The target was beta-lactamase HcpA from Eubacterium, or possibly one domain of it.

Target sequence: MEQETLELLTGLAEAGDAEAMEQAADYYFYKTNKQKLSKETFDRIWSWYHTLAEQGNGHAMAVIGAMYYEGVNIKQDYTRARQWYERAAAAGDVWGINNLGYCYYYGREVDVDDQKAWNYFGRAAALGNHCGMYKIGDMYYHGRYVDQSFKKAVYWYRRAISLIDEDCPEYPNIAARIGHCALKGEGMEKDVLHALKWLQAAEYGCYQFLLRGDAFAHLSFPGVKEDLAEARALLETAIAGTRSVVQYT

Starting minibinder sequence: MSEELLAFATLLLARVRRKSGSNGANDAADQKSFNKFIGRFAPDLSPEEKAEIFEAAKKELRSMGFPRFFP

Computed backbone of the complex, before any changes:
Amino acid sequence: MEQETLELLTGLAEAGDAEAMEQAADYYFYKTNKQKLSKETFDRIWSWYHTLAEQGNGHAMAVIGAMYYEGVNIKQDYTRARQWYERAAAAGDVWGINNLGYCYYYGREVDVDDQKAWNYFGRAAALGNHCGMYKIGDMYYHGRYVDQSFKKAVYWYRRAISLIDEDCPEYPNIAARIGHCALKGEGMEKDVLHALKWLQAAEYGCYQFLLRGDAFAHLSFPGVKEDLAEARALLETAIAGTRSVVQYT
Amino acid sequence: MSEELLAFATLLLARVRRKSGSNGANDAADQKSFNKFIGRFAPDLSPEEKAEIFEAAKKELRSMGFPRFFP
Repeated sequence: MEQETLELLTGLAEAGDAEAMEQAADYYFYKTNKQKLSKETFDRIWSWYHTLAEQGNGHAMAVIGAMYYEGVNIKQDYTRARQWYERAAAAGDVWGINNLGYCYYYGREVDVDDQKAWNYFGRAAALGNHCGMYKIGDMYYHGRYVDQSFKKAVYWYRRAISLIDEDCPEYPNIAARIGHCALKGEGMEKDVLHALKWLQAAEYGCYQFLLRGDAFAHLSFPGVKEDLAEARALLETAIAGTRSVVQYT
Repeated sequence: MSEELLAFATLLLARVRRKSGSNGANDAADQKSFNKFIGRFAPDLSPEEKAEIFEAAKKELRSMGFPRFFP
């Protein structure tokens, strides 16, 4: 059945059906090992995405950008990746929009521009993108472009994480932020045990995605380790206090 | 349901939501578009199977990652 579905999609895509092009190309890009595609398969999806992009498909523009960004069977080229993300964002694609937000937030290959970062992340968040949401949370957390507000940061972190499951690659990043806020009492009541729960979920997710080769999970890991050490130290102190009372009653 | 059919259905639902702009807020409209498109590529599915696959795709989409940002 499923092999027959892919054969049907491929036949329709080769006949010029845009829906079939997108569906088949996305299967290879998202659901297979895209780094190990045969030359024939890569050339086919490359051609389909460019055809879709010429027709104004913002999703296809963003995927072409990701192919340059990751170097998927082509030479990695961050400048072309950004240019394709700009086209995708102009076409309203949520990941093109979100990725440009990161560009201006961190100043990667452009100067930092907090107003542009705020506008791009805000647009991505309005389109339901959990990454745009938690980056808006970060801008409130750090007071970038907007007045610092830990309560608003936590609001946006909670919105972002409500959209995803713990197997989502971005889950450890958002869980780490919520755990940190709970640990420090920032924007929410300080609750060390609740913080430990979030931080352990972040740690598990970091290992899970690092073992799968996801480099972005690694970027969150030092902060999670530091917060876990603090949470555990606080809990050990609290446990020692209860042992003085509980064990002798 | 096979892993490949679920994979196709998940990507299809992602596409439906991109085009509608619903962000998952309008399941009824998304279900209608999803049923139309899945019926093209898996025509033997009953209405009950389409509904089951739609719910499975919603769950899977919550676990699906997106293309990565700058290194």

Every structure and binding outcome here was inferred by computation, and none was measured.

With P67E in place, the target was predicted to be engaged far less well than by the starting design, the initial baseline. Pro67, in the binder's C-terminal loop, had rested against the target's Tyr30 and Trp95, and the mutant could not be placed with confidence. Glutamate probably lost the loop rigidity that proline supplies while bringing a charge close to aromatic rings.

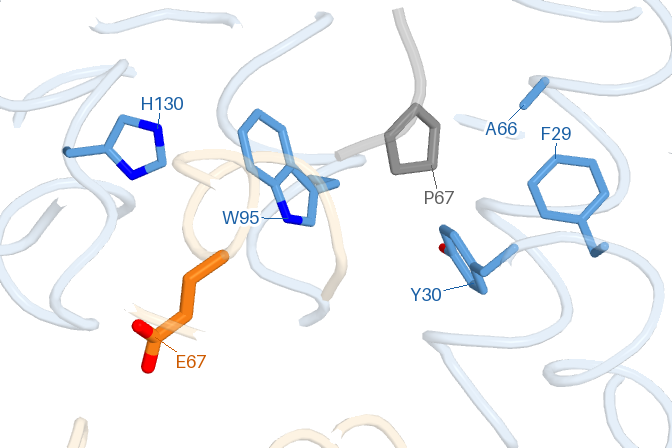
P67E laid onto the earlier design's pose near target Tyr30 and Trp95, with the old side chain gray, the new one orange and target residues blue. Throughout, dashed lines are the polar contacts of just the one model drawn; the description keeps to bonds found in a majority of the models.

Modelling placed R68I far below the baseline. Arg68, in the same loop, had lain against the target's Pro169 and formed salt bridges with its Glu170 and Asp214. No reliable complex emerged with isoleucine, a short, branched side chain that presumably could neither reach nor pair with these acids.

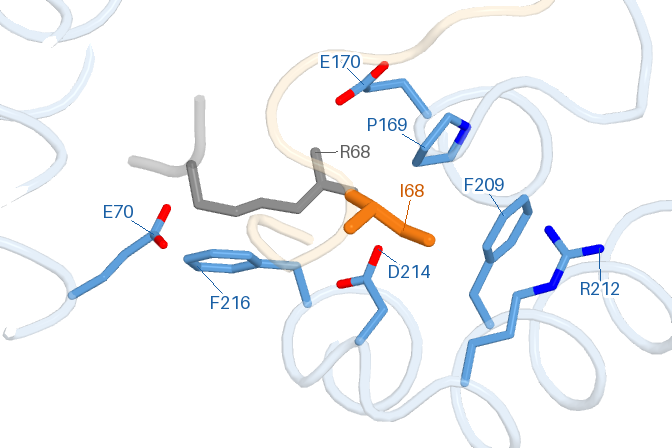
R68I superimposed on the earlier pose, with target Pro169, Glu170 and Asp214.

If R15L was made, binding was expected to be much poorer. From the binder's first helix, Arg15 had packed against the target's Glu19 and Glu22 and paired with both charges. The mutant's position was left uncertain, suggesting that leucine's hydrocarbon could not replace a charged, hydrogen-bonding group at this acidic patch.

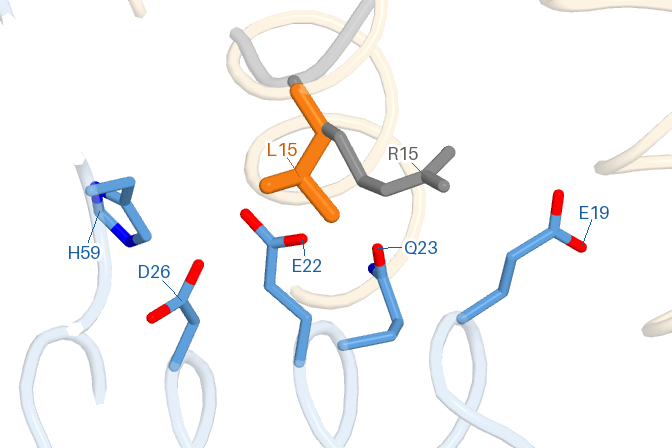
R15L overlaid on the earlier pose beside target Glu19 and Glu22.

Upon the swap R68K, the complex was predicted to form far less readily. Lysine kept the positive charge that had paired with the target's Glu170 and Asp214, yet gave no dependable binding mode. Taken with the isoleucine mutant, this suggested a need for arginine's reach and broad guanidinium group, which can donate hydrogen bonds in several directions.

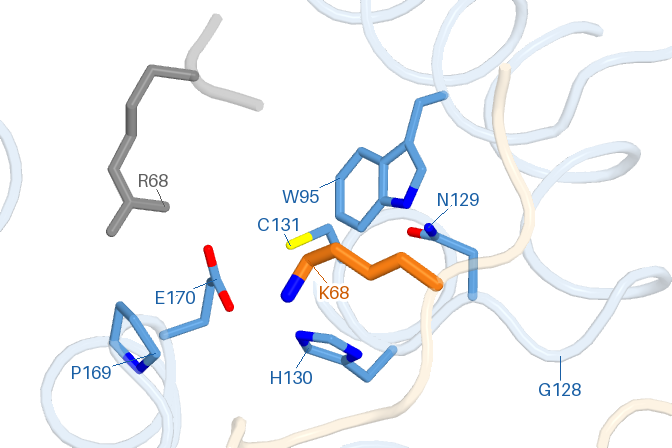
R68K set on the earlier pose near target Pro169 and Glu170.

Judged against the baseline, S63Y conferred essentially no change in predicted binding. Ser63, in the binder's third helix, had only grazed a target loop around Asp165. Tyrosine hydrogen-bonded to Asp165 and packed against it and Asp167, but other contacts lapsed, including that of binder Arg62 with target Leu163. Gains and losses may have cancelled, and the swap was not kept.

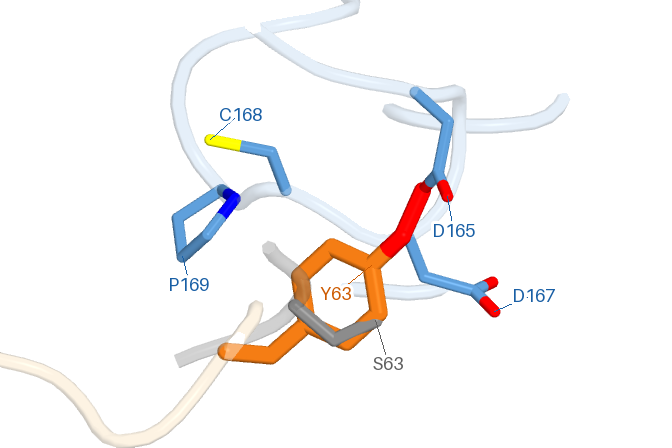
S63Y beside target Asp165, Asp167, Cys168 and Pro169.

If F41N were made, binding would probably be severely compromised. Phe41, in the binder's second helix, had covered the target's Leu8, Leu9 and Leu12, with a backbone hydrogen bond to its Thr5. The mutant had no trustworthy placement, plausibly because the small, polar asparagine could not bury this hydrophobic surface.

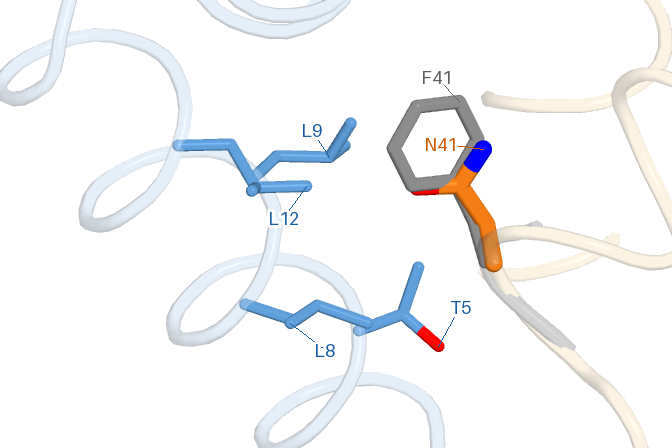
R-group change F41N on the earlier pose, facing target Thr5, Leu8, Leu9 and Leu12.

With R15E in place, the modelled binder engaged the target far worse than the baseline did, and its orientation was unresolved. The swap removed arginine's salt bridges to the target's Glu19 and Glu22, as leucine had, and probably added repulsion by facing them with another acid.

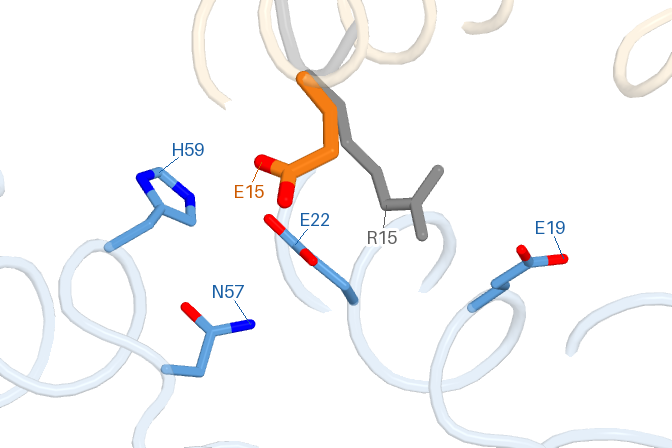
R15E laid onto the earlier pose near target Glu19 and Glu22.

The prediction for A7L put it far below the baseline. Ala7, in the binder's first helix, had sat against the target's Tyr27 and Lys31, whereas leucine yielded no credible complex. Added hydrophobic bulk may have fitted poorly beside the charged lysine, although the contacts did not establish the cause.

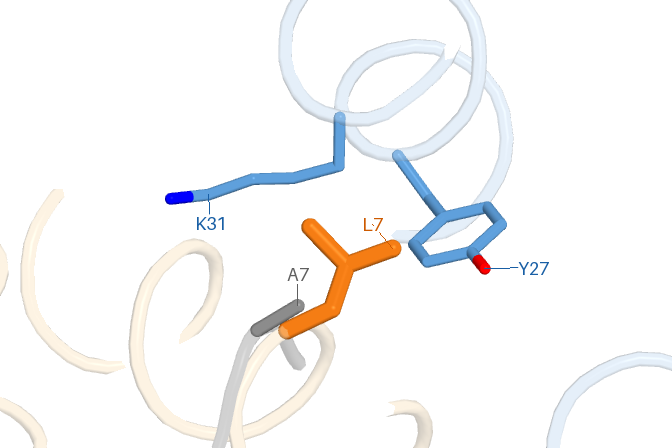
A7L superimposed on the earlier pose, with target Tyr27 and Lys31.

If A7D was made instead, binding was likely to be much better. Aspartate gave up alanine's contact with the target's Tyr27 but stayed against Lys31 and formed a salt bridge with it. Elsewhere, binder Arg18 gained a hydrogen bond to target His59, and binder Phe41 lost its bond to Thr5. Since leucine also enlarged this side chain, the benefit probably came from complementary charge. This mutant became the baseline.

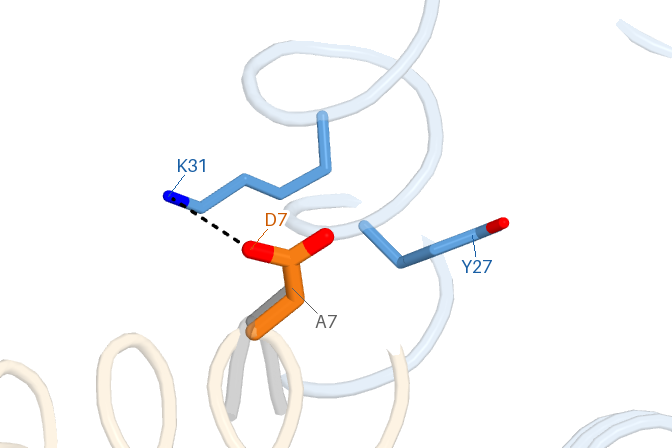
A7D next to target Tyr27 and Lys31.

Upon F69P, the complex was predicted to form more readily. In the baseline, Phe69 of the binder's C-terminal loop had touched the target's Ala66, Tyr69, Tyr85 and Asn99. Proline lost Ala66 and a backbone hydrogen bond to the target's Tyr69, but kept the other packing and added Tyr102. Its compact ring may have nestled among the tyrosines while stiffening the loop. The swap was carried forward, giving A7D+F69P.

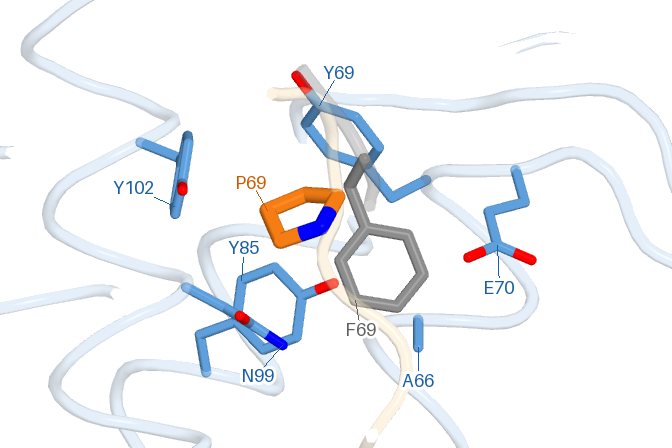
F69P among target Tyr69, Tyr85, Asn99 and Tyr102.

Judged against this baseline, R15H conferred diminished predicted binding and was dropped. Binder Arg15 now had a salt bridge to the target's Glu19, a hydrogen bond to Gln23 and packing against Glu22. Histidine reached only Glu22, to which it hydrogen-bonded. Being shorter and mostly uncharged, it seemed only a partial substitute, though unlike leucine and glutamate it still allowed the complex to be placed.

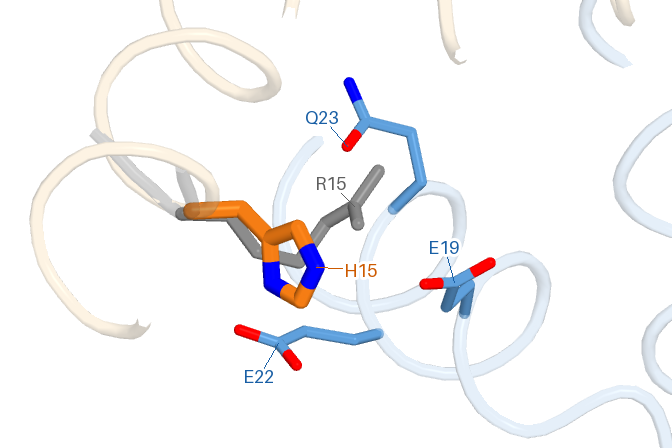
R15H facing target Glu19, Glu22 and Gln23.

If G65S were made, binding would probably be improved. Gly65, in the binder's C-terminal loop, had made only glancing contact with the target. Serine packed against the target's Pro169 and hydrogen-bonded to Glu170, although binder Arg40 lost its salt bridge to Glu19. A small polar side chain apparently anchored the loop without crowding it. The baseline became A7D+G65S+F69P.

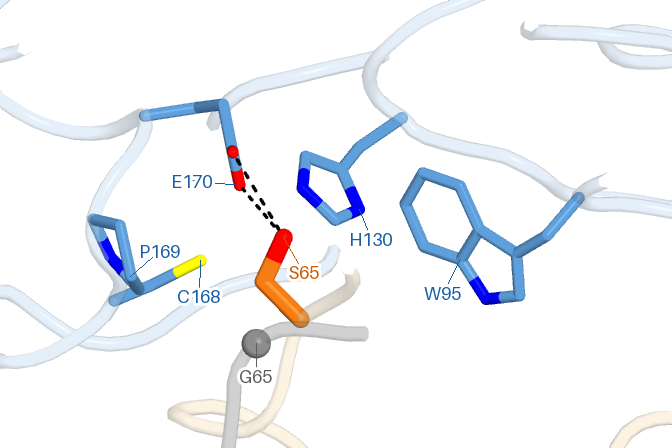
G65S close to target Pro169 and Glu170.

With R18Q in place, the target was expected to be engaged far less well. Arg18, in the binder's first helix, had bridged the target's Glu22 and Asp26 and lain against His59. The mutant could not be positioned reliably, suggesting that a neutral amide, despite its ability to hydrogen-bond, could not stand in for the charge.

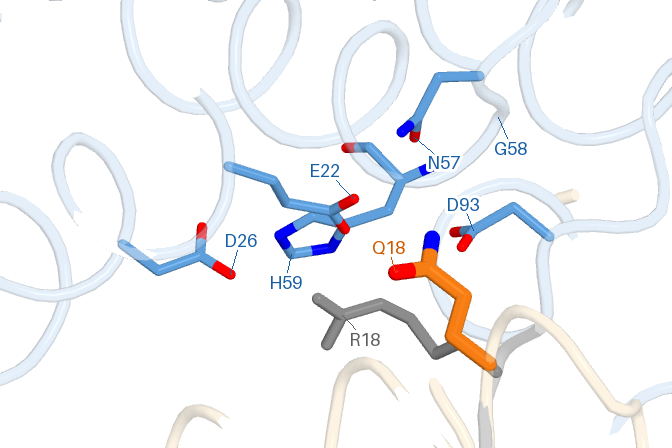
R18Q overlaid on the earlier pose near target Glu22, Asp26 and His59.

Modelling ranked P67K below the baseline. By this stage, binder Pro67 lay against the target's Phe29, Ala66 and Glu70, with a backbone hydrogen bond to Asn99. Lysine instead touched Trp95 and Glu170, while binder Met64 left target Tyr30 and binder Arg68 lost its salt bridge to Glu170. Both charged replacements had thus fared worse, consistent with proline holding the loop in shape, and it was retained.

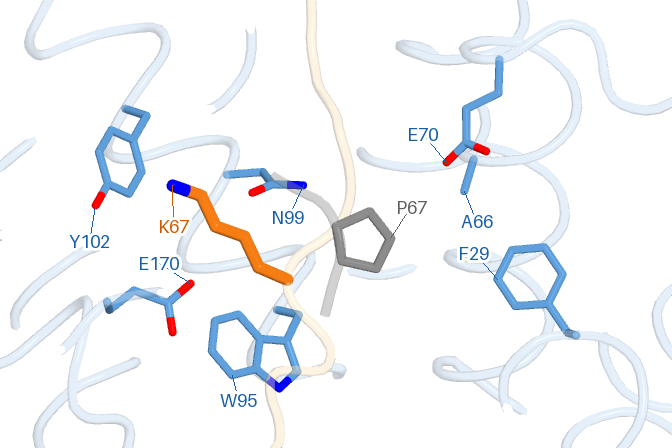
P67K with target Phe29, Ala66, Glu70, Trp95, Asn99 and Glu170.

If R18F was made, binding was likely to be far poorer. An aromatic ring might have packed against the target's His59, but could not reproduce arginine's salt bridges to Glu22 and Asp26. As with glutamine, no convincing arrangement was found, again pointing to the lost charge.

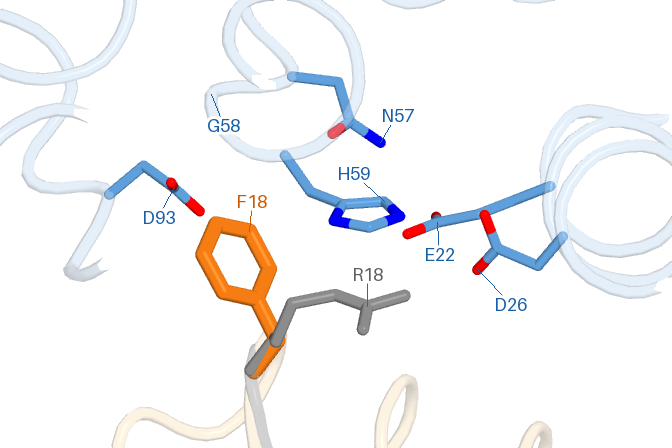
R18F set on the earlier pose beside target Glu22, Asp26 and His59.

Upon L11F, the modelled complex formed less readily, and the swap was discarded. Phenylalanine, in the binder's first helix, touched the same target residues as Leu11 had: Asp26, Tyr27, Tyr30 and Lys31. Binder Phe8 and Arg15 lost hydrogen bonds to target Gln23, however, and salt bridges were both gained and lost. The larger ring may have shifted the helix, but the contacts gave no clear explanation.

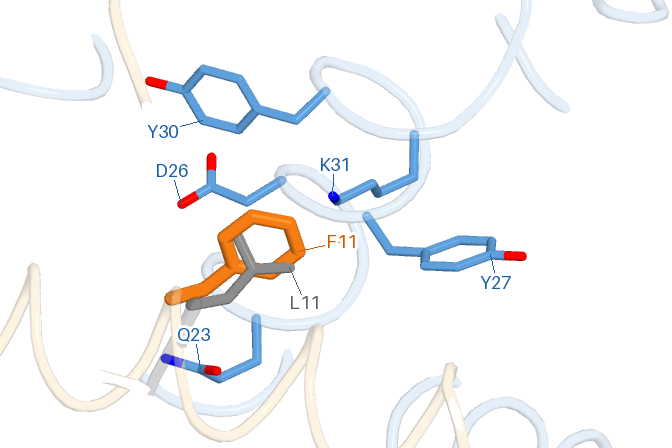
L11F against target Asp26, Tyr27, Tyr30 and Lys31.

The best design overall was A7D+G65S+F69P, which had a confidently modelled interface and was predicted to bind far better than the starting design.

Final sequence: MSEELLDFATLLLARVRRKSGSNGANDAADQKSFNKFIGRFAPDLSPEEKAEIFEAAKKELRSMSFPRPFP

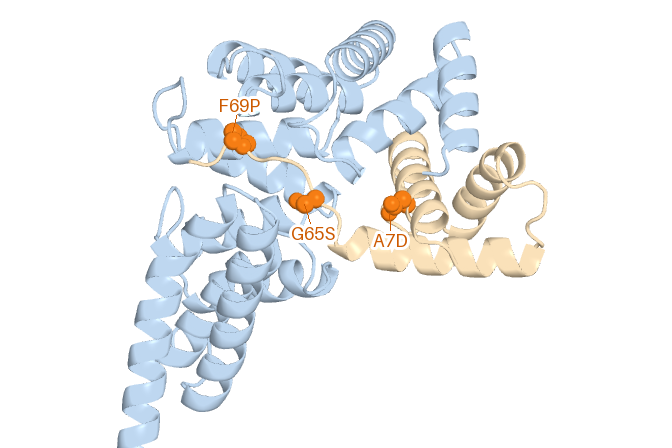
The whole final complex, with the target pale blue, the binder pale orange and the side chains that differ from the start as orange spheres.

For this target, the predictions favored a first helix with matching charges: aspartate at binder position 7 opposite the target's Lys31, and arginines at 15 and 18 facing its Glu19, Glu22 and Asp26. They also favored hydrophobic packing of suitable size, with leucine at 11 against the target's Tyr27 and Tyr30, and phenylalanine at 41 over its Leu8, Leu9 and Leu12. In the binder's C-terminal loop, they preferred serine at 65 and arginine at 68, both directed at the target's Glu170, and prolines at 67 and 69 near its aromatic residues. Position 63 tolerated tyrosine without benefit. The changes to avoid, on these predictions, were replacing any of those three arginines (even with lysine at 68), placing a charge at 67, adding hydrophobic bulk at 7 or 11, and putting a small polar residue at 41.